# Editing a minibinder against an ArsR/SmtB family transcription factor

The target was a metalloregulator ArsR/SmtB family transcription factor from Hyphomicrobiales.

Target sequence: KRLLILCNLLEREMNVTELGERVGLGQSPLSQHLSKLRAWDFVKTRRDGQQIHYSIASDAVKQVLTTLYGIYCAE

Starting binder: SNLRKEAKQLAILLEIVIDDLKDLADTTDDPEKLAEYVSKFYDTVENLVKKLEEENEEENDEEDDRLIEELFYKLDMLEEIIEKLRKRIKEENN

Structure prediction before any mutation:
Amino acid sequence: KRLLILCNLLEREMNVTELGERVGLGQSPLSQHLSKLRAWDFVKTRRDGQQIHYSIASDAVKQVLTTLYGIYCAE
Amino acid sequence: SNLRKEAKQLAILLEIVIDDLKDLADTTDDPEKLAEYVSKFYDTVENLVKKLEEENEEENDEEDDRLIEELFYKLDMLEEIIEKLRKRIKEENN
């Protein structure tokens, strides 16, 4: 699930609602995964009014995920 | 200044990916395609680890040395996965 979240964020910044729809997770389990990813500094947050947007925070993570795209990120 | 942070992030990501790749190496319907992707992944990771090792050579920090050693160990694990896939490819072509 965490790899799929990161794959979607490779495309662009997304909020929790959009990520939940993309990865098929409810808001509570998604928030738990995002909390762990944020603690590892894999993702960062930007506040836009009352919504929080997530994006990839690490260039190293981004480079590695790009090579895995065909395995995990396609479809 | 970012060496330790990047090494830790890479180690965490590799741990997650390697666990998944071990299972996928046994179950994939297309071991040739998976071997191609894992080989590209290996090359990318190896380049990053060598860059981190080069930057670390000017330091005598035991913690950074341990992280670099952990990363090389994970590269060995990826190589084992690639070899497993290559063996499957040969067995399935017979």

Every structure and binding effect below was computed by a prediction model, so each is at best a reasonable guess and none was measured.

## Step 1: p.Thr44Val

The edit p.Thr44Val left predicted binding about the same. On binder helix 2, Thr44 had rested against target Thr67, and the similarly shaped valine did likewise, suggesting that the hydroxyl added little at this stage. The starting design remained the baseline.

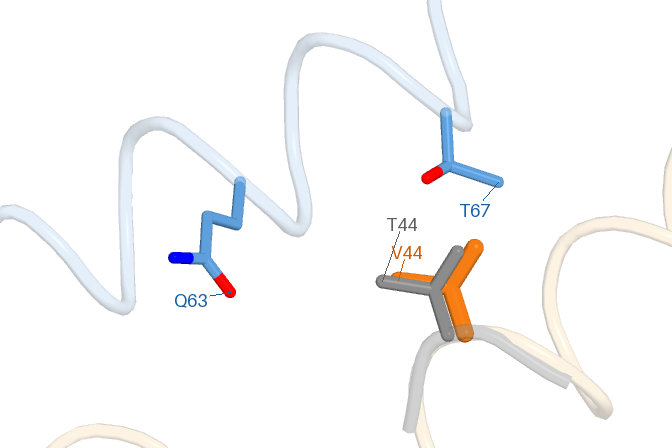
Binder p.Thr44Val near target Gln63 and Thr67, with the old side chain gray, the new one orange and target residues blue. Dashes in these pictures mark polar contacts in a single prediction; the description keeps to bonds found in a majority of the models.

## Step 2: p.Gln9His/p.Phe41Tyr

With p.Gln9His/p.Phe41Tyr, the modelled interface deteriorated. Gln9, on binder helix 1, had touched target Phe42 and hydrogen-bonded to Ser58 and the backbone of Trp40 and Asp41. Binder Phe41, on helix 2, had lain against target Val64 and Leu68.

The variant could not be placed reliably, so its contacts were unknown. Histidine may have lacked the reach of glutamine's amide, or tyrosine may have pushed a hydroxyl into a nonpolar patch. Neither edit was kept.

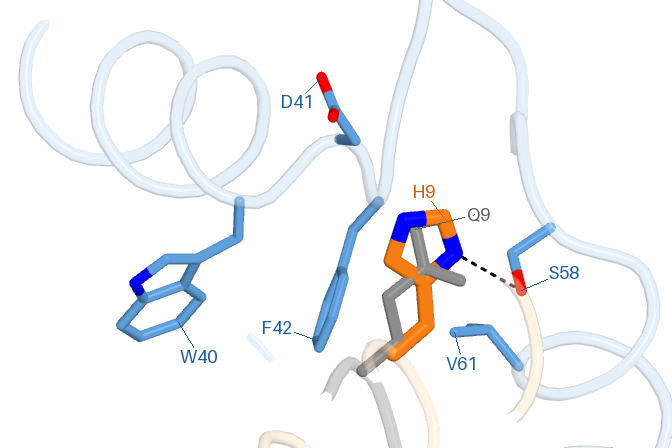
Binder p.Gln9His with target Trp40, Asp41, Phe42, Ser58 and Val61.

## Step 3: p.Lys5Leu/p.Leu24Lys

The pair p.Lys5Leu/p.Leu24Lys gave a predicted gain. Near the start of binder helix 1, Leu5 still touched target Asp41 but gave up lysine's salt bridge. Farther along, Leu24 had only grazed target Ile71, whereas Lys24 settled against both Ile71 and Tyr72. Binder Val17 also traded target Leu68 for Tyr72.

Lysine's long carbon stem can cover hydrophobic groups while its charge stays in water, which may explain the gain, although neither edit was tested alone. Both entered the baseline.

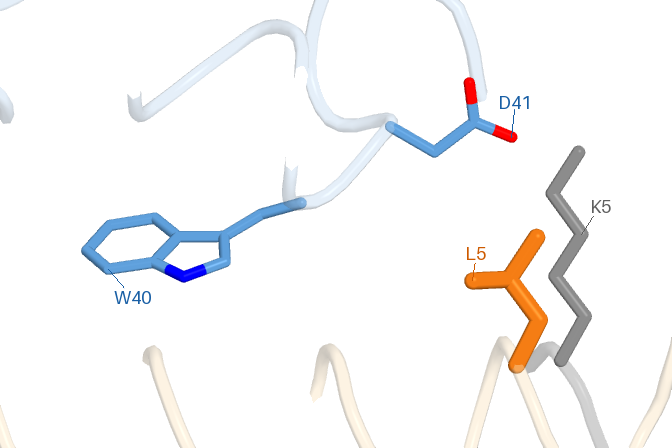
Binder p.Lys5Leu beside target Trp40 and Asp41.

## Step 4: p.Phe41Leu

On its own, p.Phe41Leu was predicted to boost binding. Binder Leu41 met the same target residues as phenylalanine, Val64 and Leu68. Around it, binder Val17 regained target Leu68, Thr44 formed a hydrogen bond to target Thr67, and Leu48 reached target Ala60. Some contacts lapsed, including the bond from binder Gln9 to the target Trp40 backbone.

A smaller, fully nonpolar side chain may have let the helices seat better. The edit was carried forward.

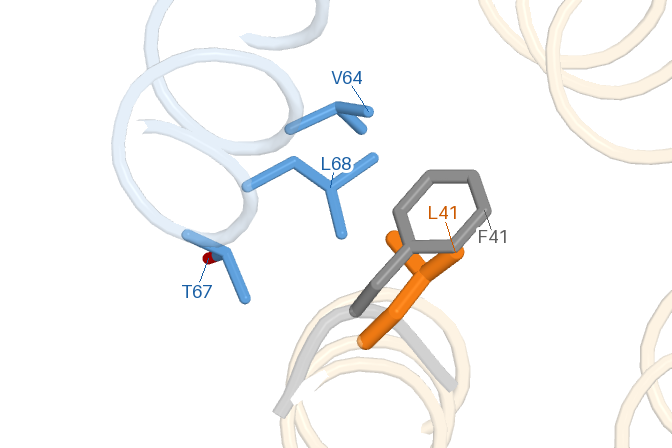
Binder p.Phe41Leu with target Val64, Thr67 and Leu68.

## Step 5: p.Leu13Ile/p.Leu78Ile

The modelled interface improved with p.Leu13Ile/p.Leu78Ile. On binder helix 1, Ile13 kept leucine's target partners, Phe42, Val61 and Val64. Position 78, on helix 3, had no lasting target contact in either form. Binder Gln9, Leu10 and Val17 gained packing against target Ser58, Ala60 and Leu3, respectively, while binder Leu48 left Ala60.

Isoleucine branches closer to the backbone and perhaps fitted this hydrophobic patch better, but an indirect effect from position 78 was also possible. Both edits joined the baseline.

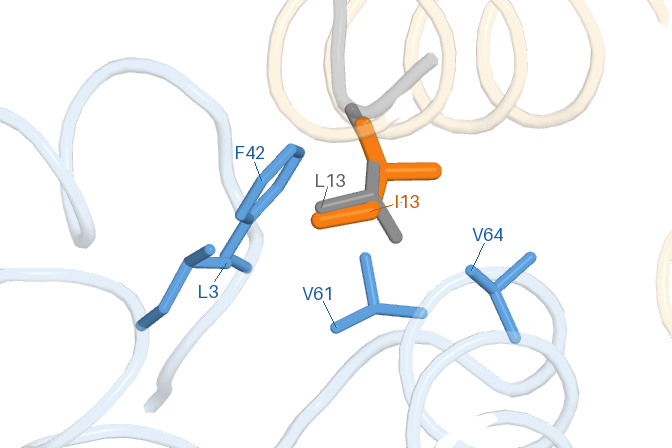
Binder p.Leu13Ile among target Leu3, Phe42, Val61 and Val64.

## Step 6: p.Ile12Val/p.Ile16Phe

A predicted loss followed p.Ile12Val/p.Ile16Phe, both on binder helix 1. Val12 still touched target Trp40 and Phe42. Phe16 kept target Trp40 but lost isoleucine's contact with Leu3, as did neighbouring binder Val17. The rigid ring may have disturbed packing around target Leu3, or the shorter valine may have covered the aromatics less fully. The baseline stood.

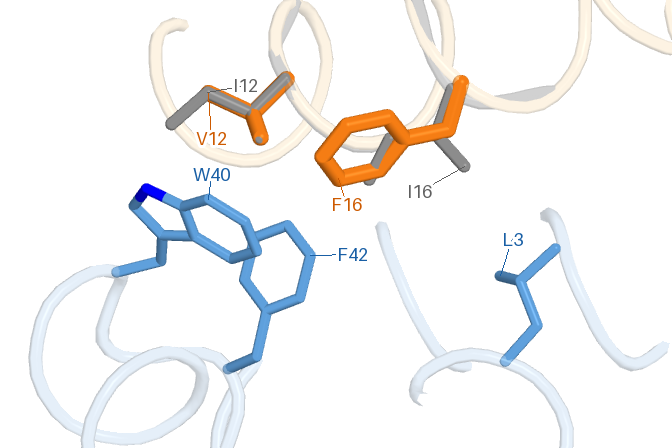
Binder p.Ile12Val/p.Ile16Phe with target Leu3, Trp40 and Phe42.

## Step 7: p.Val17Phe

The p.Val17Phe variant was expected to be a weaker binder. On helix 1, Phe17 retained valine's target partners, Leu3, Val64, Leu68 and Tyr72, and added Leu65, but binder Ile16 lost target Leu3. A broader reach did not mean a better fit, possibly because the ring crowded a site already suited to valine. Val17 stayed.

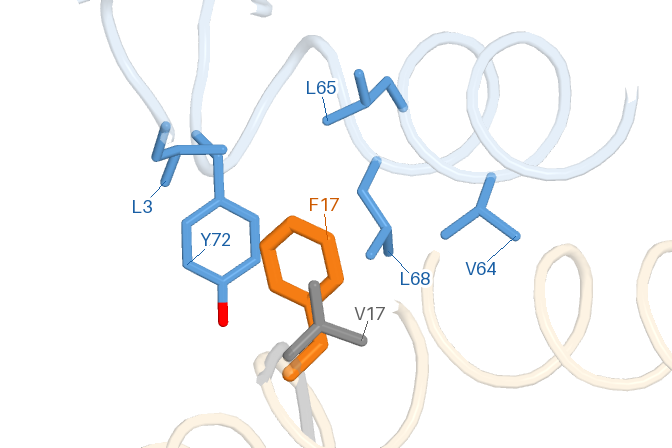
Binder p.Val17Phe among target Leu3, Val64, Leu65, Leu68 and Tyr72.

## Step 8: p.Thr44Arg

Predicted binding held roughly level with p.Thr44Arg. Binder Thr44 had touched target Gln63 and hydrogen-bonded to Thr67, while arginine both touched and bonded to Gln63. One polar partner apparently substituted for another. Together with step 1, this suggested a tolerant position, and the baseline was retained.

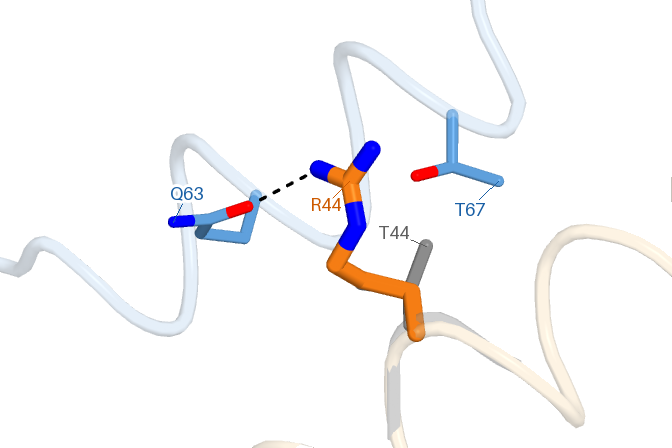
Binder p.Thr44Arg beside target Gln63 and Thr67.

## Step 9: p.Ile13Leu/p.Leu48Gln

Combining p.Ile13Leu/p.Leu48Gln was predicted to diminish binding. The restored binder Leu13 still met target Phe42, Val61 and Val64, but binder Gln9 lost the packing against target Ser58 gained in step 5. On helix 2, Gln48 replaced leucine's packing on target Gln63 with a hydrogen bond and touched Ala60.

The result was consistent with a preference for Ile13, though a polar residue at 48 could also have been responsible. Both edits were dropped.

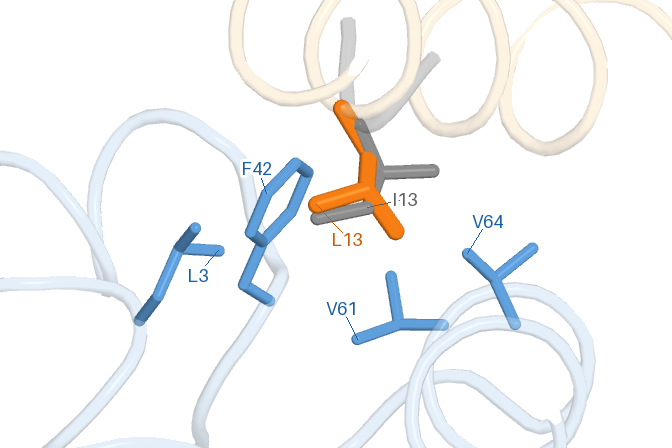
Binder p.Ile13Leu with target Leu3, Phe42, Val61 and Val64.

## Step 10: p.Glu55Gln

The modelled interface was essentially unchanged by p.Glu55Gln. Neither side chain at this site on binder helix 2 engaged the target consistently, so removing the charge presumably mattered little. Glu55 remained.

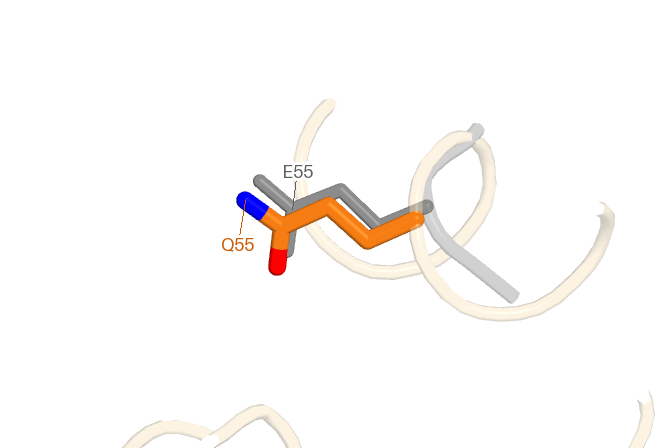
Binder p.Glu55Gln, with no target residue close enough to draw.

## Step 11: p.Glu70Val

With p.Glu70Val, there was no clear predicted gain or loss. On binder helix 3, valine had no persistent target partner, just as glutamate had none, so its hydrophobic surface probably had nothing on the target to cover. The edit was not adopted.

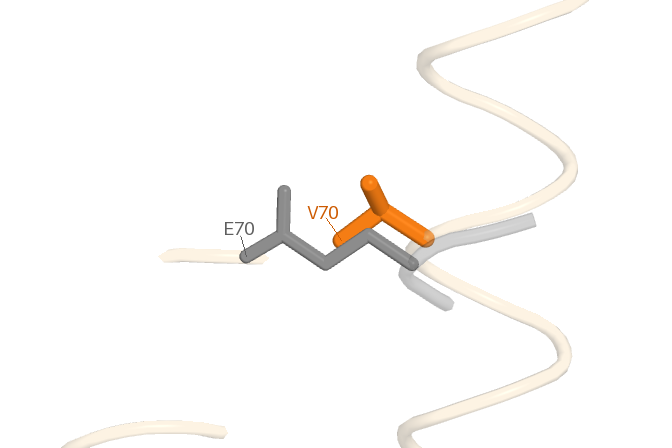
Binder p.Glu70Val, with no target residue near enough to show.

## Step 12: p.Asp20Glu/p.Leu21Val

The modelled interface deteriorated under p.Asp20Glu/p.Leu21Val, on binder helix 1. Asp20 had hydrogen-bonded to target Tyr72, whereas the longer glutamate touched Tyr72 and Leu3 without that bond. Binder Leu21 had brushed target Leu68, Ile71 and Tyr72, but valine brushed only Leu68. Binder Val17 also lost target Tyr72, and Lys24 lost target Ile71.

Either edit could have loosened this end of the interface, and the baseline kept Asp20 and Leu21.

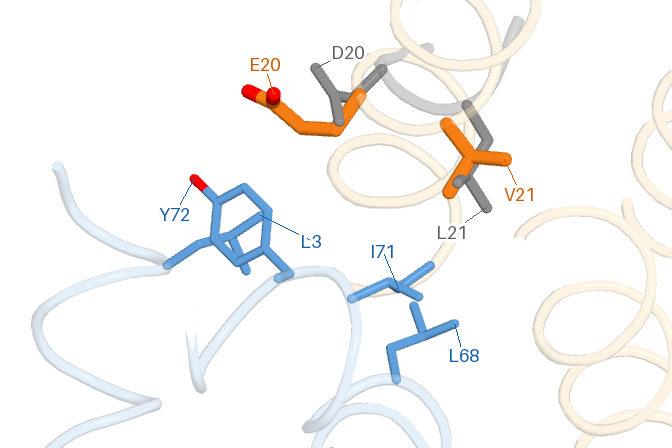
Binder p.Asp20Glu/p.Leu21Val with target Leu3, Leu68, Ile71 and Tyr72.

## Step 13: p.Val17Met/p.Leu21Tyr

The pair p.Val17Met/p.Leu21Tyr produced a large predicted loss. Binder Met17 kept target Val64 and Leu68 but lost Leu3 and Tyr72, while Tyr21 pressed against target Leu68 and Tyr72 where leucine had made only glancing contact. Farther away, binder Leu5, Leu10 and Thr44 lost target Asp41, Ala60 and Gln63, respectively.

These distant losses suggested that the combined bulk had shifted the whole binder. Both edits were discarded.

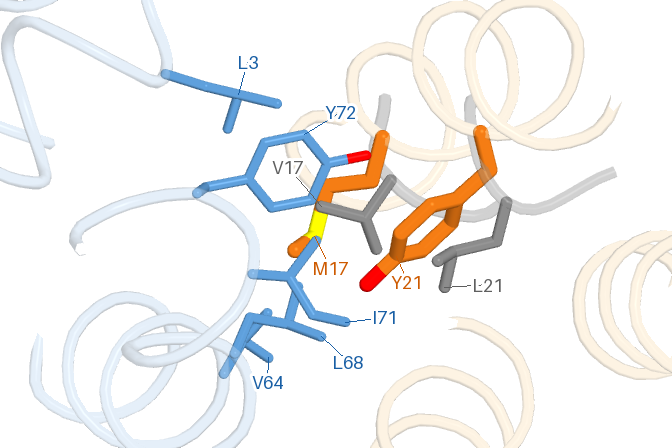
Binder p.Val17Met/p.Leu21Tyr with target Leu3, Val64, Leu68, Ile71 and Tyr72.

## Step 14: p.Ile12Ala/p.Tyr37Asn

A weaker binder was expected from p.Ile12Ala/p.Tyr37Asn. Binder Ala12 kept target Phe42 but no longer reached Trp40. On helix 2, Asn37 kept target Ile71 but lost tyrosine's contact with Gly70. Binder Gln9 and Val17 also parted from target Phe42 and Leu3, respectively. Shrinking both side chains probably left hydrophobic surface uncovered, and the baseline was kept.

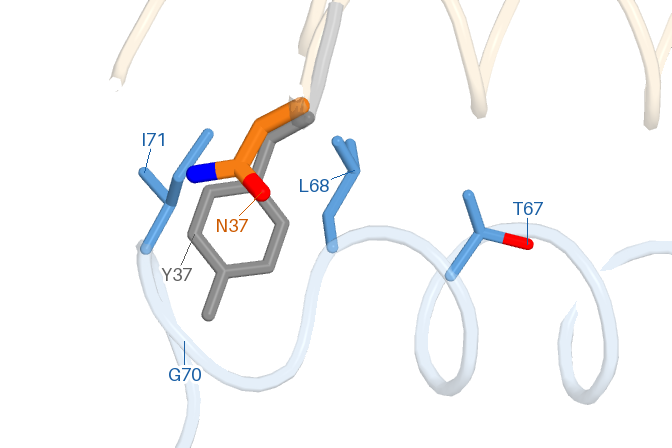
Binder p.Tyr37Asn near target Thr67, Leu68, Gly70 and Ile71.

## Step 15: p.Tyr37Gln/p.Lys87Ala

Predicted binding barely moved with p.Tyr37Gln/p.Lys87Ala. Binder Gln37 touched target Ile71 and gave up Gly70, as asparagine had, while position 87 on helix 3 had no regular target contact before or after. The Gly70 contact thus seemed dispensable, which hinted that Ala12 had driven the previous loss, although asparagine might simply have fitted worse than glutamine. Neither edit was taken forward.

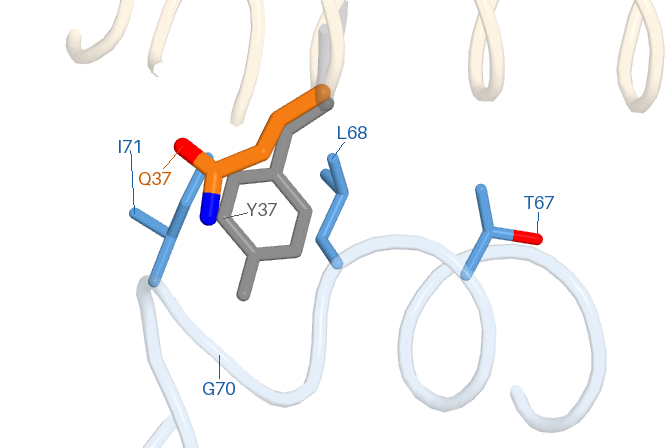
Binder p.Tyr37Gln near target Thr67, Leu68, Gly70 and Ile71.

## Step 16: p.Leu48Ile

The edit p.Leu48Ile was about neutral for predicted binding. Both isomers lay against target Gln63, so the branching of this binder side chain seemed unimportant. The baseline was unchanged.

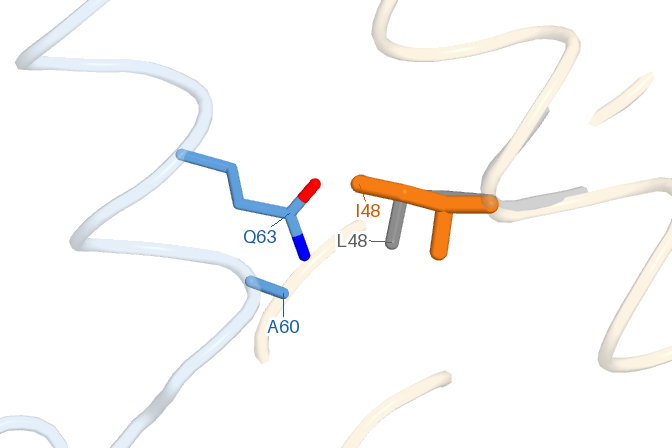
Binder p.Leu48Ile beside target Ala60 and Gln63.

## Final design

The best design was the baseline set in step 5, carrying p.Lys5Leu/p.Leu13Ile/p.Leu24Lys/p.Phe41Leu/p.Leu78Ile. Its interface was modelled with confidence and represented a large predicted gain over the start.

Final binder: SNLRLEAKQLAIILEIVIDDLKDKADTTDDPEKLAEYVSKLYDTVENLVKKLEEENEEENDEEDDRLIEELFYKLDMIEEIIEKLRKRIKEENN

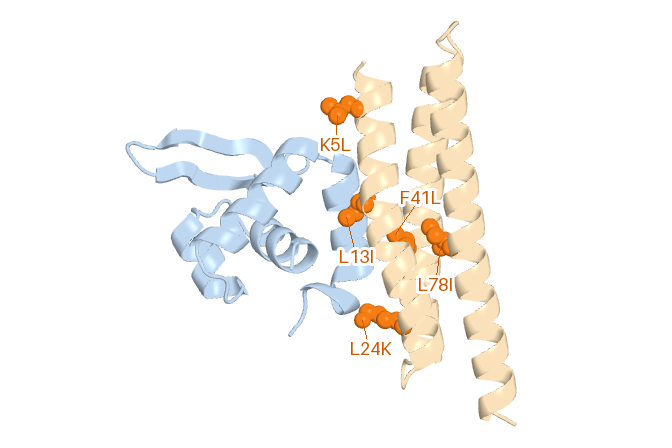
The final complex, with the target pale blue, the binder pale orange and side chains that differ from the start as orange spheres.

## What the predictions favored against this target

The predictions favored modest aliphatic side chains over the target's hydrophobic face. Binder Ile12 and Ile16 covered target Trp40, Ile13 met Phe42, Val61 and Val64, Val17 sat among Leu3, Val64, Leu68 and Tyr72, and Leu41 lay on Val64 and Leu68. Single edits supported leucine over phenylalanine at 41 and valine over phenylalanine at 17, while the other preferences rested on paired edits.

Polar side chains flanked this core in the best model. Binder Gln9 hydrogen-bonded to target Ser58 and the Asp41 backbone, Asp20 bonded to target Tyr72, and Lys24 lay along target Ile71 and Tyr72. A salt bridge from binder position 5 appeared unnecessary. Binder positions 37, 44 and 48 tolerated some substitutions, and edits at 55, 70 and 87 offered no predicted benefit.

The predictions argued against added bulk at binder positions 16, 17 and 21, an aromatic ring at 41, a smaller residue at 12, and edits that cost Gln9 or Asp20 their hydrogen bonds.